Scientist: A tyrosine sits among helical isoleucines on our target, the saposin B-type domain of Dictyostelium discoideum sphingomyelin phosphodiesterase A.

The target sequence is: IQLSCDVCQIGASLLEDFIKKNASLTEIIKGLSDLCIASKEEQPEVCTGILNNYVPIIVDVLIQSDFTPSQLCGYFKICSATG

The starting 94-residue minibinder is: NNEKISLKQFLKADKFILEKIDKVLKGDKKEIVKAMKDLVDFVEKEFPNYKEIKERAEEIKELIKNSKKYSEKKLKIEAILKILAIAVAIVAHH

How do they meet?

Colleague: Binder helix 1 lies against that tyrosine, target Y54, while helix 4 covers target V61, Y75 and F76. Every structure and effect here comes from computational prediction, not measurement. Each variant is compared with the baseline, the best design so far.

Scientist: Should binder substitution R56D be considered a gain-of-binding variant?

Colleague: No, it is predicted to be neutral. On helix 3, aspartate replaces a like-charge pairing with target K77 by a salt bridge. That favorable chemistry brings no clear benefit, so the baseline stays.

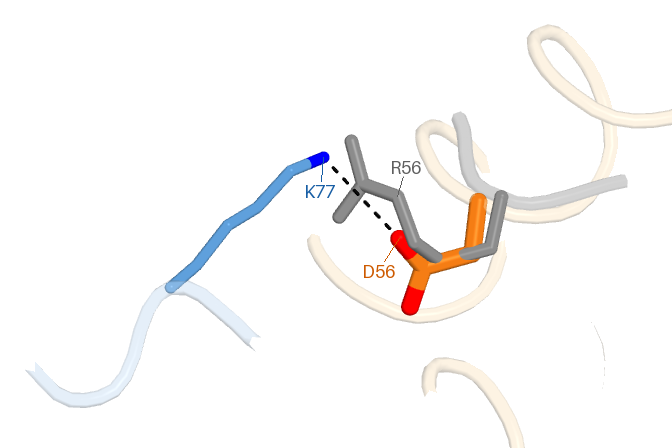
R56D beside target K77, with the old side chain gray, the new one orange and target residues blue. Throughout, dashed lines are the polar contacts of just the one model drawn; the discussion ignores those that don't recur across predictions.

Scientist: Is binding gained or reduced with D14W, I21V and R56D?

Colleague: Greatly reduced, in the prediction. Binder D14 normally hydrogen-bonds to target Y54, and I21 touches target I57. The variant has no reliable placement, so bulky tryptophan is only a suspect.

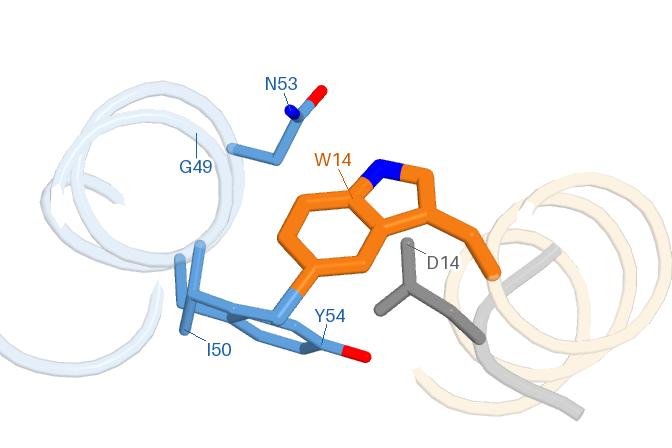
D14W with target G49, I50, N53 and Y54.

Scientist: Suppose someone swaps in K73A. Is that an upgrade?

Colleague: No, more of a wash, as modelled. This helix 4 lysine only grazes target Q64, and alanine makes no lasting contact, so there seems little to lose.

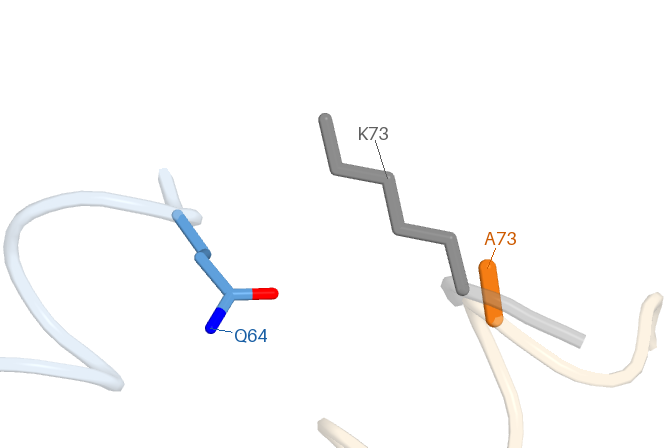
K73A near target Q64.

Scientist: Could I21F, L84I and V91L give a tighter hold?

Colleague: No, a looser hold is expected. In the baseline, I21 meets target I57, L84 meets target Y54, I57 and F76, and V91 meets target I1. All stay hydrophobic, suggesting shape matters, but the new arrangement is uncertain and no substitution is isolated.

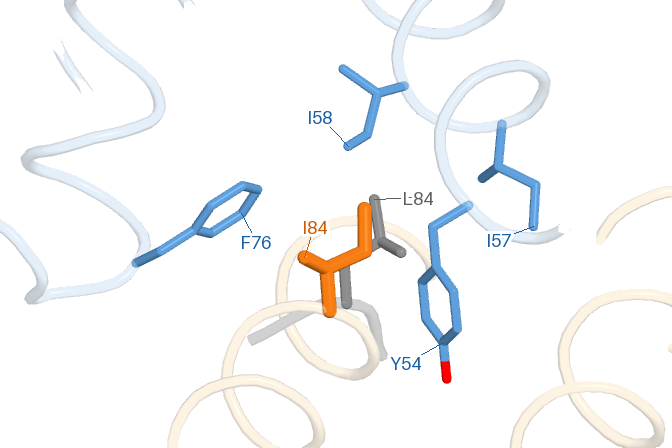
L84I among target Y54, I57, I58 and F76.

Scientist: Do K37E, E72A and A87F strengthen the binder's hold?

Colleague: Yes, they strengthen predicted binding, and all three enter the baseline. On helix 4, A87 hardly reaches target Y54, whereas phenylalanine rests against both it and target I50. Binder positions 37 and 72 make no stable target contact before or after. Covering more hydrophobic surface is the likeliest explanation, though A87F isn't tested alone.

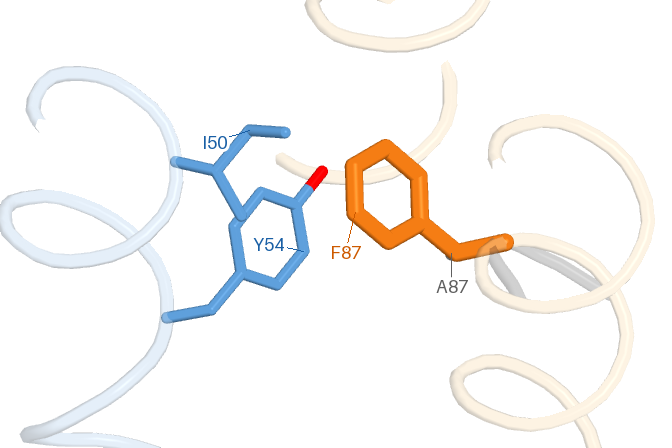
A87F with target I50 and Y54.

Scientist: Does V88I count as a gain-of-binding variant?

Colleague: No, computed binding is about the same, and valine stays. Both side chains lie against target F76 and I78, so the extra carbon apparently adds little.

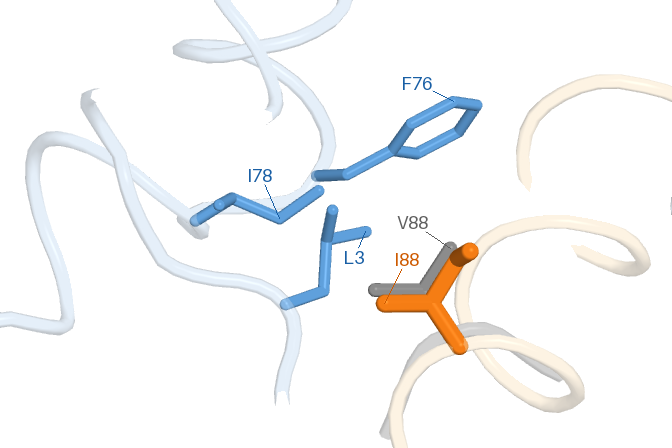
V88I with target L3, F76 and I78.

Scientist: Is binding gained or reduced with F10V, K26N and F87L?

Colleague: Reduced, by prediction. On helix 1, valine loses the contacts F10 makes with target V46 and I50. Binder L87 keeps target Y54 but also lets go of I50, while position 26 stays off the interface. Shrinking two side chains over one patch may leave it poorly covered.

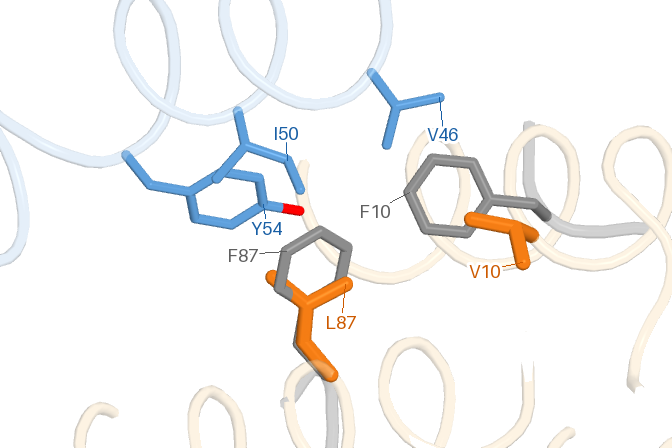
F87L and F10V with target V46, I50 and Y54.

Scientist: Would swapping in F10W be an upgrade?

Colleague: No, a predicted downgrade. Tryptophan still reaches target V46 and I50, but binder D14 loses its packing against target Y54, as does H94 against target I1. The larger ring may disturb the fit, though the contacts don't settle it.

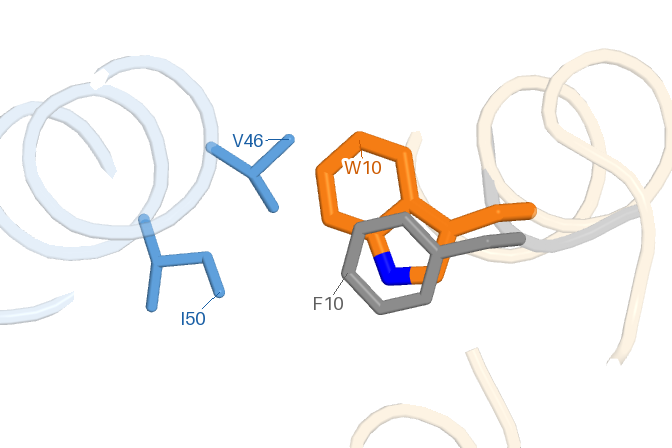
F10W with target V46 and I50.

Scientist: Could K82L, F87I and V88M tighten the hold?

Colleague: No, the modelled hold stays similar, and none is kept. Leucine gives up K82's hydrogen bond to target Y75, and methionine keeps target F76 but loses I78. Isoleucine still covers target I50 and Y54, suggesting binder position 87 needn't be aromatic.

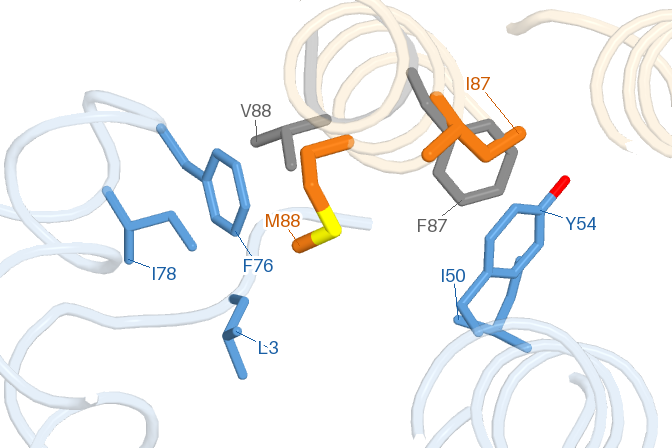
V88M and F87I with target I50, Y54, F76 and I78.

Scientist: Does F16Y strengthen binding?

Colleague: No, predicted binding stays roughly where it is, as does the baseline. Neither ring at this helix 1 position steadily touches the target. Some nearby packing on target I50 and Y54 disappears without evident cost.

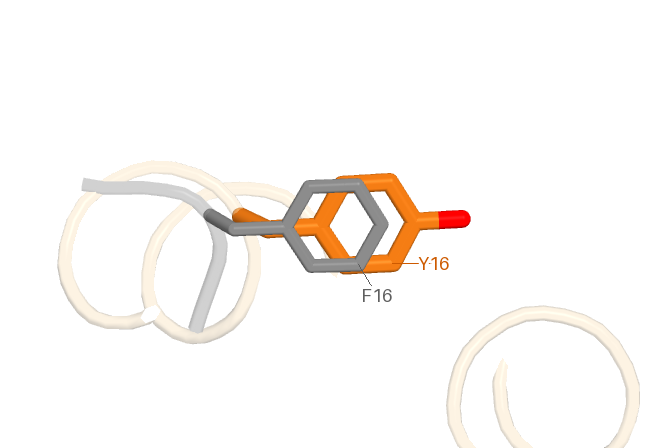
F16Y, with no target residue close enough to draw.

Scientist: Should L25R, E78H and I80M together be considered a gain of binding?

Colleague: No, the computed effect is neutral, so they aren't retained. Arginine turns a marginal contact with target D60 into a salt bridge, histidine drops a faint contact with target Y75, and methionine meets target V61 as isoleucine does. Again, a new salt bridge comes without a net gain.

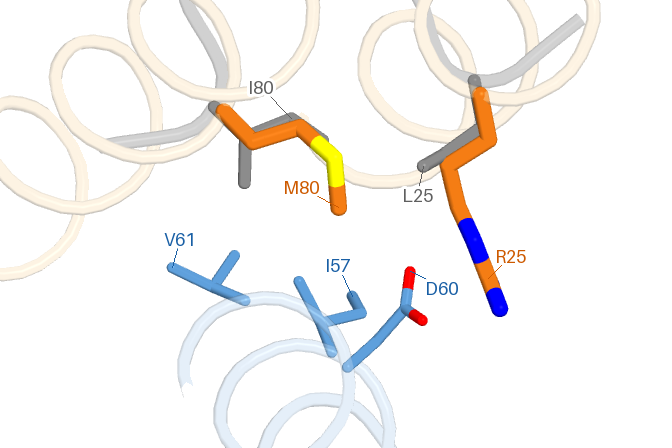
I80M and L25R with target I57, D60 and V61.

Scientist: Is binding gained or reduced with K73L, L84R and V88T?

Colleague: Sharply reduced, in the prediction, with no dependable binding geometry. Binder K73 is peripheral, but L84 and V88 normally cover target Y54, F76 and I78. Burying a charge and a hydroxyl there is probably costly, though their effects can't be separated.

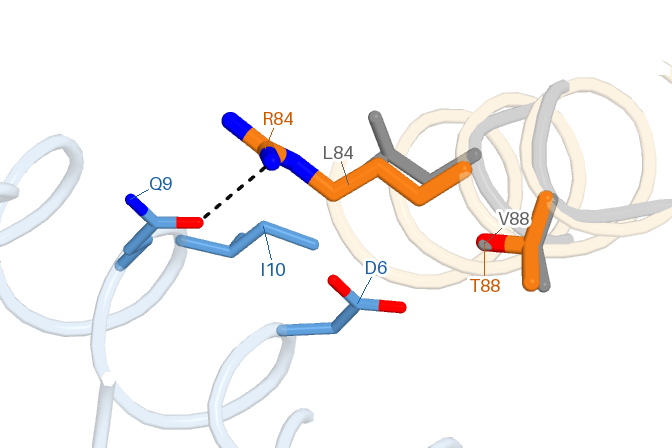
L84R and V88T, with the old binder laid onto the new pose, near target D6, Q9 and I10.

Scientist: Suppose L18W, E78V and L84F go in. An upgrade?

Colleague: No, a large predicted downgrade. Baseline L18 rests on target N53 and Y54, L84 on target Y54 and F76, and E78 just brushes target Y75. Two larger rings might crowd target Y54, but the structure is too uncertain to show that.

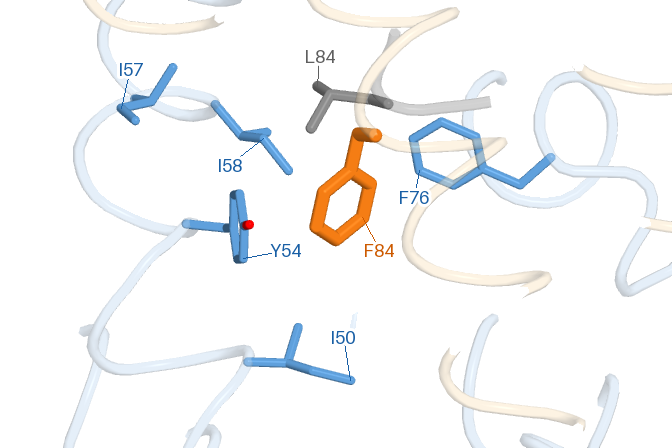
L84F among target I50, Y54, I57, I58 and F76.

Scientist: Could D14F alone give a tighter hold?

Colleague: No, a far looser one is expected. Binder D14 packs against target Y54 and hydrogen-bonds with it, including through backbone. Phenylalanine's side chain can't replace that polar contact, and the variant finds no convincing placement. Together with the variant containing D14W, this suggests big aromatics don't suit the position.

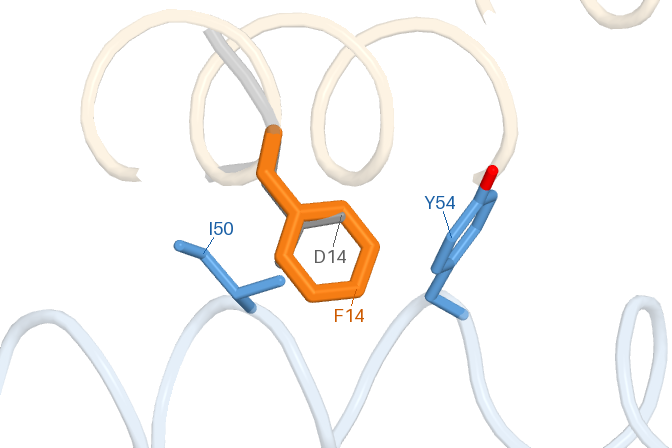
D14F, with the old binder laid onto the new pose, near target I50 and Y54.

Scientist: Does F87Y strengthen the binder's hold?

Colleague: No, predicted binding gets much weaker. Tyrosine forms hydrogen bonds with target N53 and Y54 but leaves I50, and the binder shifts. Binder F10 also loses target I50, and D14 loses its hydrogen bond and packing with target Y54. Accommodating one hydroxyl seems to displace more valuable contacts.

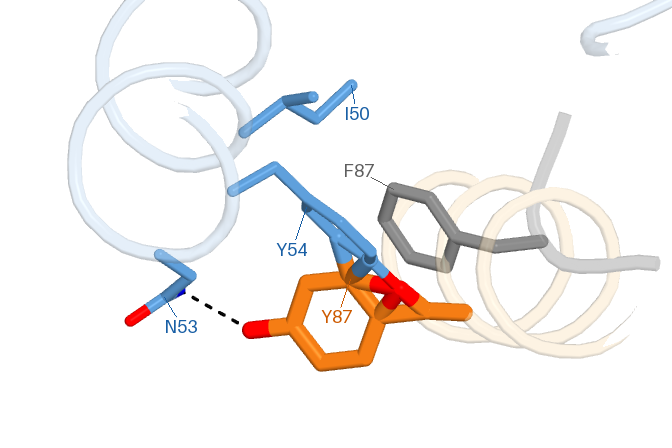
F87Y with target I50, N53 and Y54.

Scientist: Should H94Q be considered a gain-of-binding variant?

Colleague: Yes, it gains predicted binding and joins the baseline. At the binder's C-terminus, histidine simply leans on target I1. Glutamine hydrogen-bonds to that residue's backbone and to target Q43, while binder L84 picks up target I57. A flexible amide plausibly suits these polar loop groups.

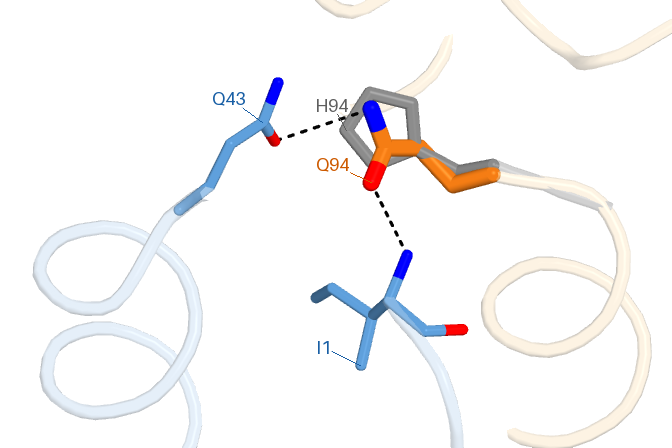
H94Q with target I1 and Q43.

Scientist: Is binding gained or reduced with L25K?

Colleague: Slightly gained, as computed, so it is carried forward. On helix 1, leucine skims target D60, while lysine skims target I57. No salt bridge appears, and the contacts don't explain the gain.

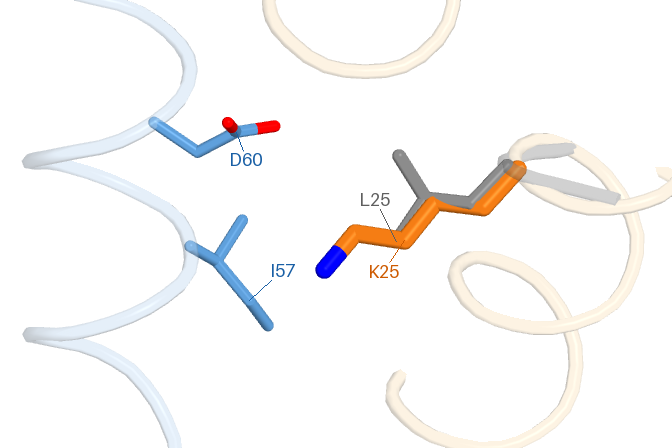
L25K near target I57 and D60.

Scientist: Would swapping in F10L, K76R and Q94A be an upgrade?

Colleague: No, a predicted wash, leaving the baseline unchanged. Leucine keeps only light contact with target V46 and I50, though binder L7 now reaches V46 and may compensate. Alanine still bonds to target I1, backbone to backbone, and binder position 76 stays off the interface.

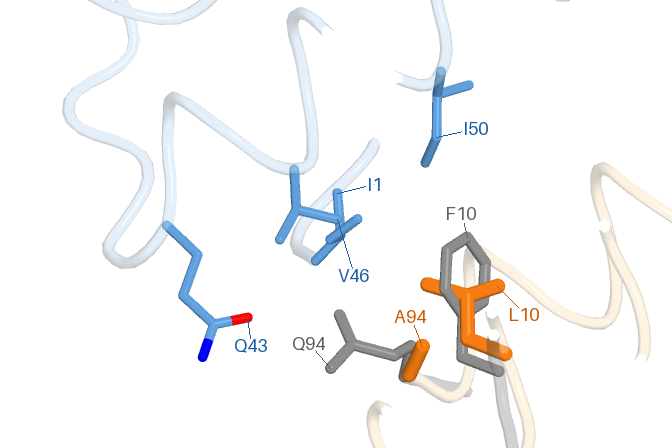
F10L and Q94A with target I1, Q43, V46 and I50.

Scientist: Could F87L alone give a tighter hold?

Colleague: No, the expected hold stays similar, and phenylalanine remains. Leucine keeps target Y54 and loses I50, which binder V91 now touches. That points toward F10V, or the combination, in the earlier loss involving F87L, although the baselines differ.

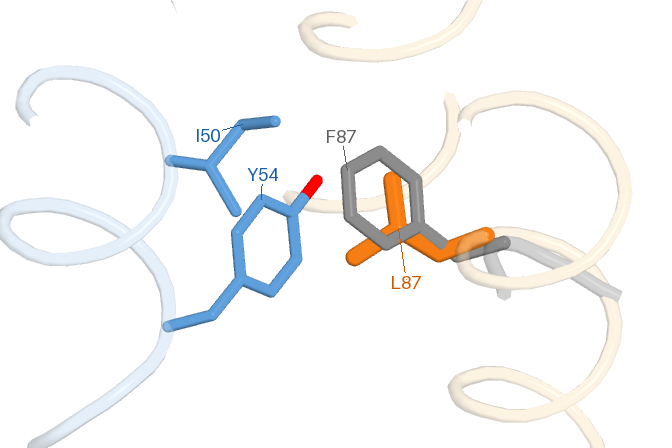
F87L with target I50 and Y54.

Scientist: Which design is best overall?

Colleague: The one carrying L25K, K37E, E72A, A87F and H94Q. It is predicted to bind far better than the start, with a confidently modelled interface.

Its sequence is: NNEKISLKQFLKADKFILEKIDKVKKGDKKEIVKAMEDLVDFVEKEFPNYKEIKERAEEIKELIKNSKKYSAKKLKIEAILKILAIFVAIVAHQ

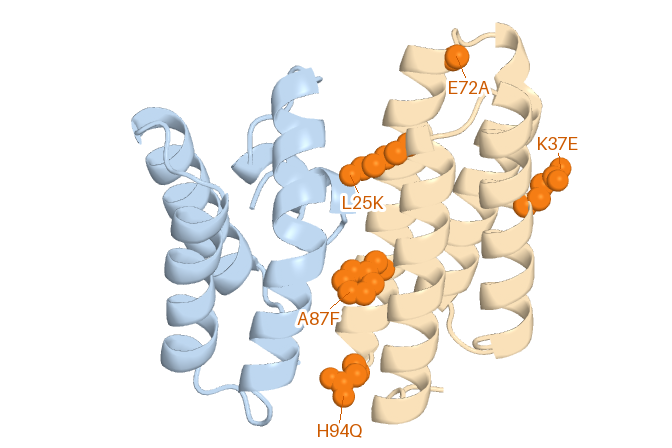
The whole final complex, with the target pale blue, the binder pale orange and side chains that differ from the start as orange spheres.

Scientist: What does this target want from a binder?

Colleague: The predictions favor fitted hydrophobic packing around target Y54, supplied by binder I17, L18, L84 and F87, with D14 providing hydrogen bonds. Binder position 87 suits a substantial nonpolar side chain: phenylalanine, leucine or, in combination, isoleucine. Binder F10 covers target V46 and I50, while I80, L81, A85 and V88 extend the packing across target V61, Y75, F76 and I78. At the tail, they favor glutamine at binder position 94, hydrogen-bonded to the backbone of target I1.

They disfavor large aromatics at binder position 14, tyrosine at 87, tryptophan at 10, and probably shrinking 10 and 87 together. Leucine is the safest choice at 84, since every variant replacing it fares worse, though always alongside other substitutions. Added salt bridges to target K77 or D60 bring no clear predicted benefit.